# Replacements in a nanobody against a MarR family transcriptional regulator

The target was a MarR family transcriptional regulator.

Target sequence: MAMREGEFGRILTVLEEADVNGTLTAREICDLLEEHDEAFGSAHRVATVLGRRAQSGEVEVIQGQPYRYRVPDRDN

Starting nanobody, numbered sequentially along the chain: QVQLQESGGGLVQPGGSLRLSCAASGTSSILSDAGWYRQAPGKERELVASILIVGETFYAESVEGRFTISRDNVKNTLYLQMNSLKPEDTAMYYCRDFDTNSWGQGTQVTVSS

None of these binders was made or assayed, so all structures and effects on binding are predictions.

## F58I

The F58I mutant, in the nanobody's CDR2, ranked far worse than the starting design. F58 had rested against the target's helical residues A43, H44 and A47, whereas with isoleucine the complex could not be modelled with confidence. Alanines leave a helix surface shallow, and a flat ring probably covered it better than a β-branched side chain could.

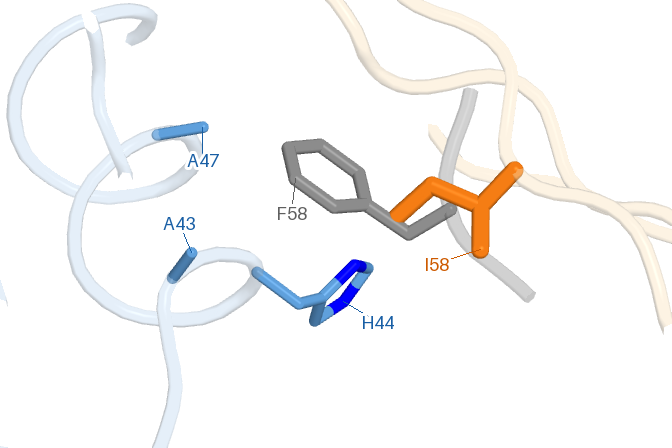
F58I beside target A43, H44 and A47, with the old side chain in gray, the new one in orange and target residues in blue. Throughout, dashed lines are the polar contacts of just the one model drawn; the text goes by what most predictions agree on, which may be fewer bonds.

## F58A

F58A also underperformed badly in silico. No reliable binding pose emerged, plausibly because a methyl group could not span the space that the phenyl ring had filled beside target A43, H44 and A47.

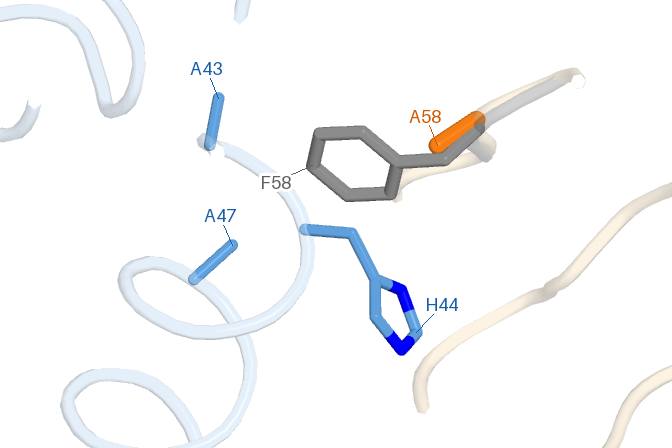
F58A, laid onto the earlier design's pose, with target A43, H44 and A47.

## V54F

V54F, in CDR2, ranked about level with the starting design and was not kept. Valine had lain against target G51, V61 and Y67, with a backbone hydrogen bond to Y67. Phenylalanine kept that bond and the G51 and V61 contacts, traded packing against Y67 for target A54 and Q55, and added a backbone hydrogen bond to target Q63. Elsewhere, binder E56 gained a backbone hydrogen bond to Y67, and binder F58 reached target A26. The site evidently had room for a ring, but the extra contacts brought no predicted advantage.

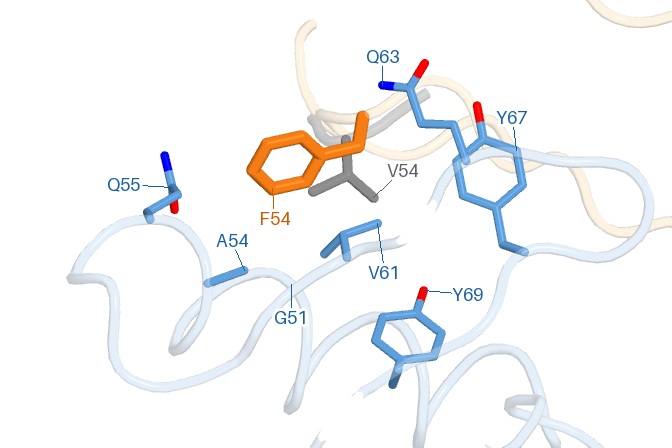
V54F among target G51, A54, Q55, V61, Q63 and Y67.

## E56M

The CDR2 replacement E56M was far inferior by the score. Glutamate had leaned on target Y67 and hydrogen-bonded to target Y69, and the mutant had no dependable pose. Methionine has similar reach but no carboxylate, which suggested that the polar tip mattered.

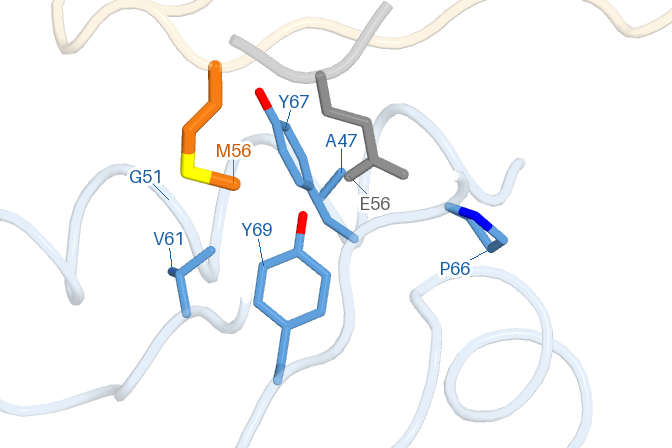
E56M with target A47, G51, V61, P66, Y67 and Y69.

## F58S

F58S was predicted to be very harmful. Without the ring against target A43, H44 and A47, the nanobody's placement became uncertain. Small, polar serine was presumably a poor cover for this largely nonpolar patch.

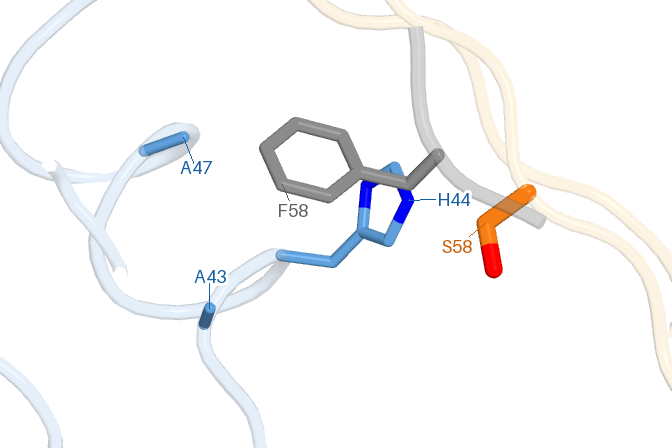
F58S facing target A43, H44 and A47.

## F58Y

The F58Y mutant ranked worse than the starting design, though less severely than the earlier replacements there. Phenylalanine's fit against target A43, H44 and A47 gave way to a pose too uncertain to interpret. Keeping the ring may have softened the loss, while the hydroxyl may have been awkward to accommodate.

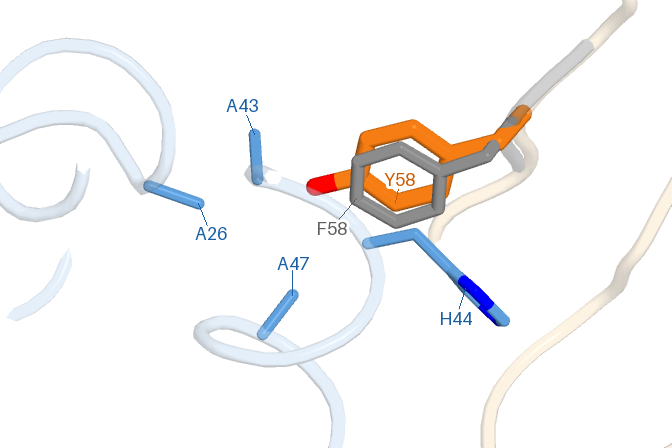
F58Y near target A26, A43, H44 and A47.

## G55D

G55D, in CDR2, was predicted to be harmless but no help, so the starting design remained the running best. Glycine and aspartate each only grazed target Y67, and the added carboxylate apparently found no partner.

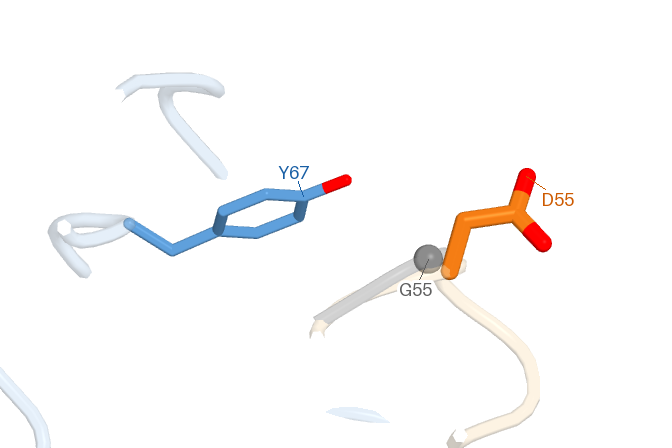
G55D next to target Y67.

## S50P

S50P, in CDR2, outperformed the starting design in silico and became the running best. Serine had hydrogen-bonded to target H44, and proline packed against that histidine instead. Its compact nonpolar ring may have suited the imidazole better than a hydroxyl did. Proline also restricts the backbone and could have steadied CDR2, but this mutant could not separate the two effects.

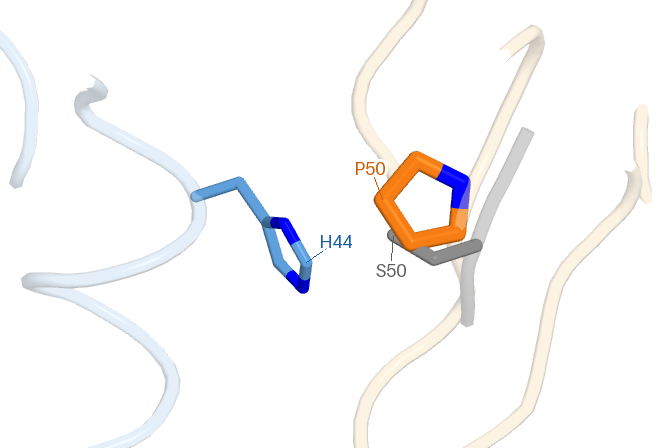
S50P alongside target H44.

## D33Y

D33Y, in CDR1, ranked far worse than the running best, which now carried P50. In that design D33 formed a salt bridge with target R52. Tyrosine gave this up for packing and a hydrogen bond with target T48. Binder I53 came to rest against R52, while binder G55 lost its backbone hydrogen bond to target Y67. The new contacts seemed a poor exchange for the charge pair, and the bulky ring may also have shifted CDR2 on the target.

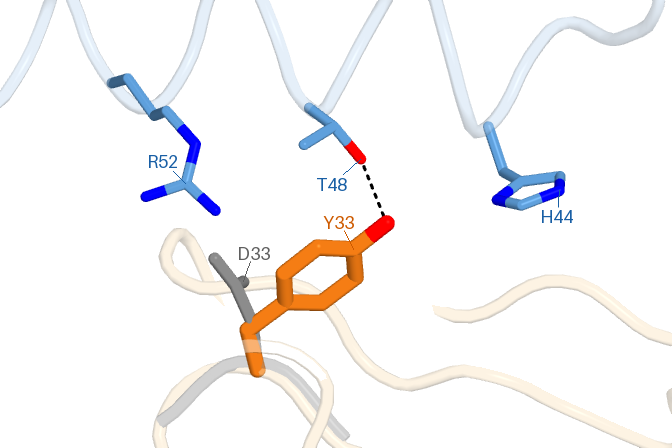
D33Y with target H44, T48 and R52.

## F58L

F58L was inferior to the running best by the score. Leucine still touched target A43, H44 and A47, but not A26, which phenylalanine reached in this background. Binder V54 lost its backbone hydrogen bond to target Y67, while binder E56 gained a bond to that tyrosine's backbone. An aliphatic side chain could thus occupy the patch, but apparently fitted it less well than the ring.

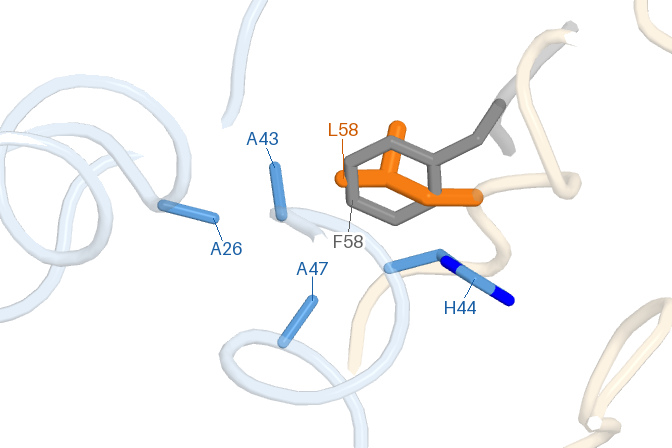
F58L beside target A26, A43, H44 and A47.

## E56I

The E56I mutant underperformed the running best by a wide margin in silico. Where glutamate had engaged target Y67 and Y69, isoleucine gave no trustworthy arrangement. Like methionine, it offered a hydrophobic surface with no carboxylate to accept a hydrogen bond from Y69, a likely reason for the loss.

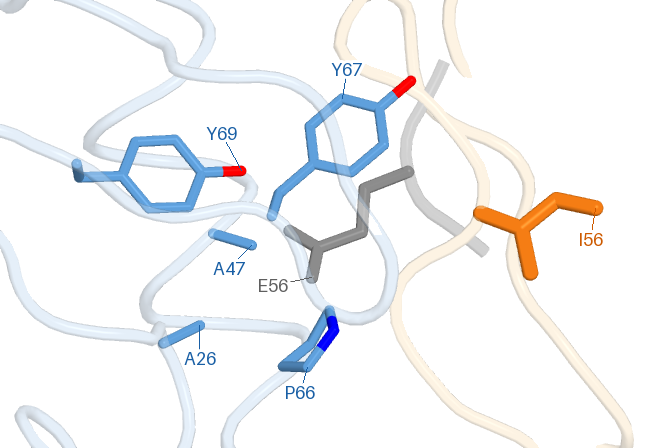
E56I, superimposed on the earlier design's pose, with target A26, A47, P66, Y67 and Y69.

## D33E

D33E ranked about the same as the running best and was not carried forward. Glutamate preserved the salt bridge to target R52 despite its extra methylene. Set beside D33Y, this suggested that negative charge counted for more here than exact length.

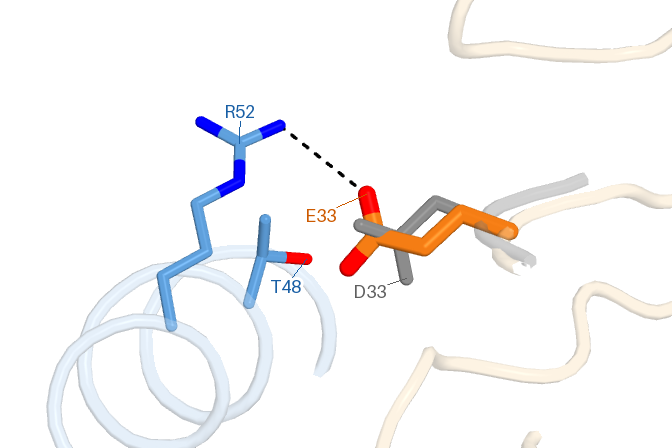
D33E near target T48 and R52.

## E56W

E56W was predicted to be strongly harmful. The complex, previously modelled with glutamate against target Y67 and Y69, no longer had a convincing geometry. An indole can stack with tyrosines in principle, but here it seemed no substitute for the slimmer, acidic side chain.

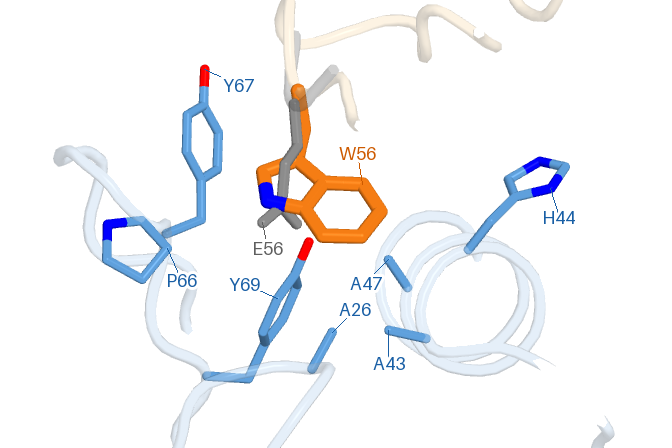
E56W, placed on the earlier design's pose, with target residues including A47, P66, Y67 and Y69.

## E56R

E56R likewise ranked far worse than the running best. It yielded no credible pose from which to read contacts with target Y67 and Y69. Arginine is long and polar, but it reverses the charge and donates hydrogen bonds where glutamate accepts them, so polarity alone appeared insufficient.

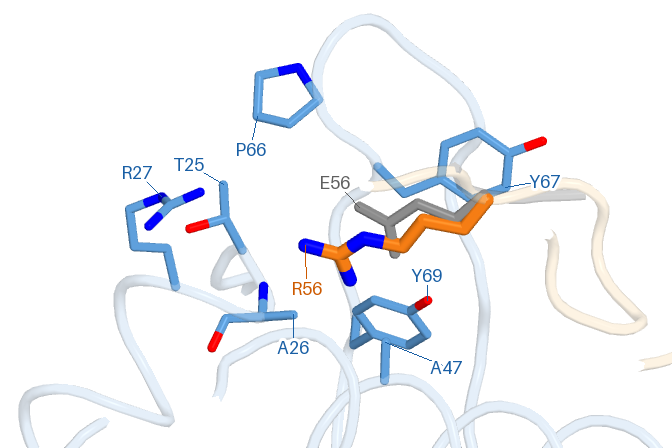
E56R, overlaid on the earlier design's pose, with target residues including R27, P66, Y67 and Y69.

## S32G

The CDR1 replacement S32G was superior by the score and joined S50P in the running best. Neither serine nor glycine made a persistent contact with the target, and binder L52 lost its packing against target H44. The contacts did not explain the gain. Glycine might have let the backbone relax next to binder D33, but that was conjecture.

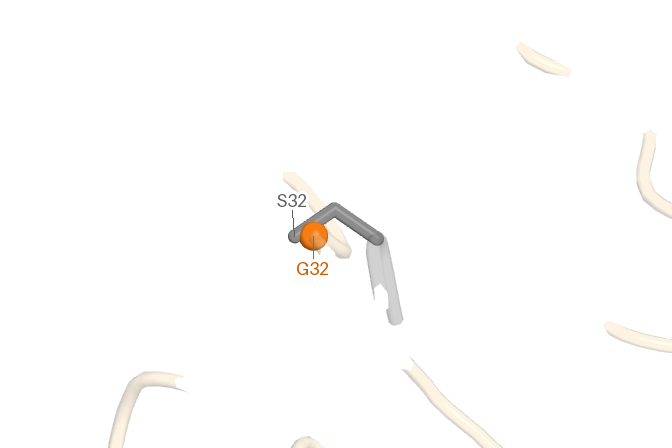
S32G, with no target residue near enough to be drawn.

## F98E

F98E, in CDR3, ranked better than the running best and was kept. Phenylalanine by then only brushed target H44, and glutamate made no lasting contact, so again the contacts gave no explanation. Removing a little-used hydrophobic ring, or adding negative charge opposite a surface bearing target R52, might have helped, although E98 formed no steady salt bridge.

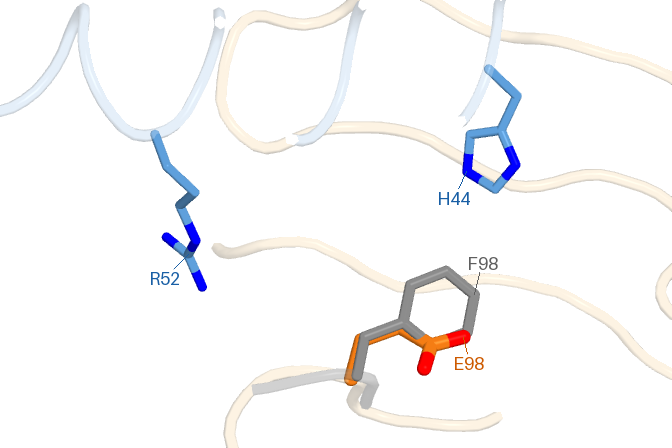
F98E with target H44 and R52.

## The resulting design

The overall best design carried S32G, S50P and F98E. It ranked far better than the start, and its interface was predicted with confidence.

Final sequence: QVQLQESGGGLVQPGGSLRLSCAASGTSSILGDAGWYRQAPGKERELVAPILIVGETFYAESVEGRFTISRDNVKNTLYLQMNSLKPEDTAMYYCRDEDTNSWGQGTQVTVSS

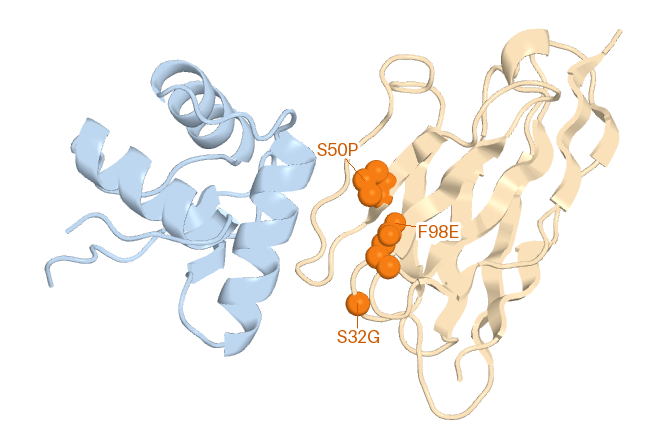
The whole final complex, with the target in pale blue, the binder in pale orange and the side chains that differ from the start as orange spheres.

## What the target wanted from a binder

The predictions favored an interface carried mainly by CDR2. On the target's helix, they preferred binder F58 against A43, H44 and A47, and proline over serine at binder position 50, against H44. At the target's Y67 and Y69, they preferred binder E56, which combined packing with a hydrogen bond, while the backbones of binder V54 and G55 also bonded to Y67. Position 54 accepted either hydrophobic residue examined, valine or phenylalanine, and position 55 tolerated aspartate in the starting background. Binder L52 lay against target A47 and T48, and binder I53 against target Q55, though neither was varied.

Outside CDR2, the predictions favored an acid of either length at binder position 33 to pair with target R52. They also favored glycine at 32 and glutamate at 98, neither in steady contact with the target. The changes to avoid, for predicted binding, were tyrosine at 33, hydrophobic or positively charged residues at 56, and small, aliphatic or hydroxyl-bearing substitutes for the phenylalanine at 58.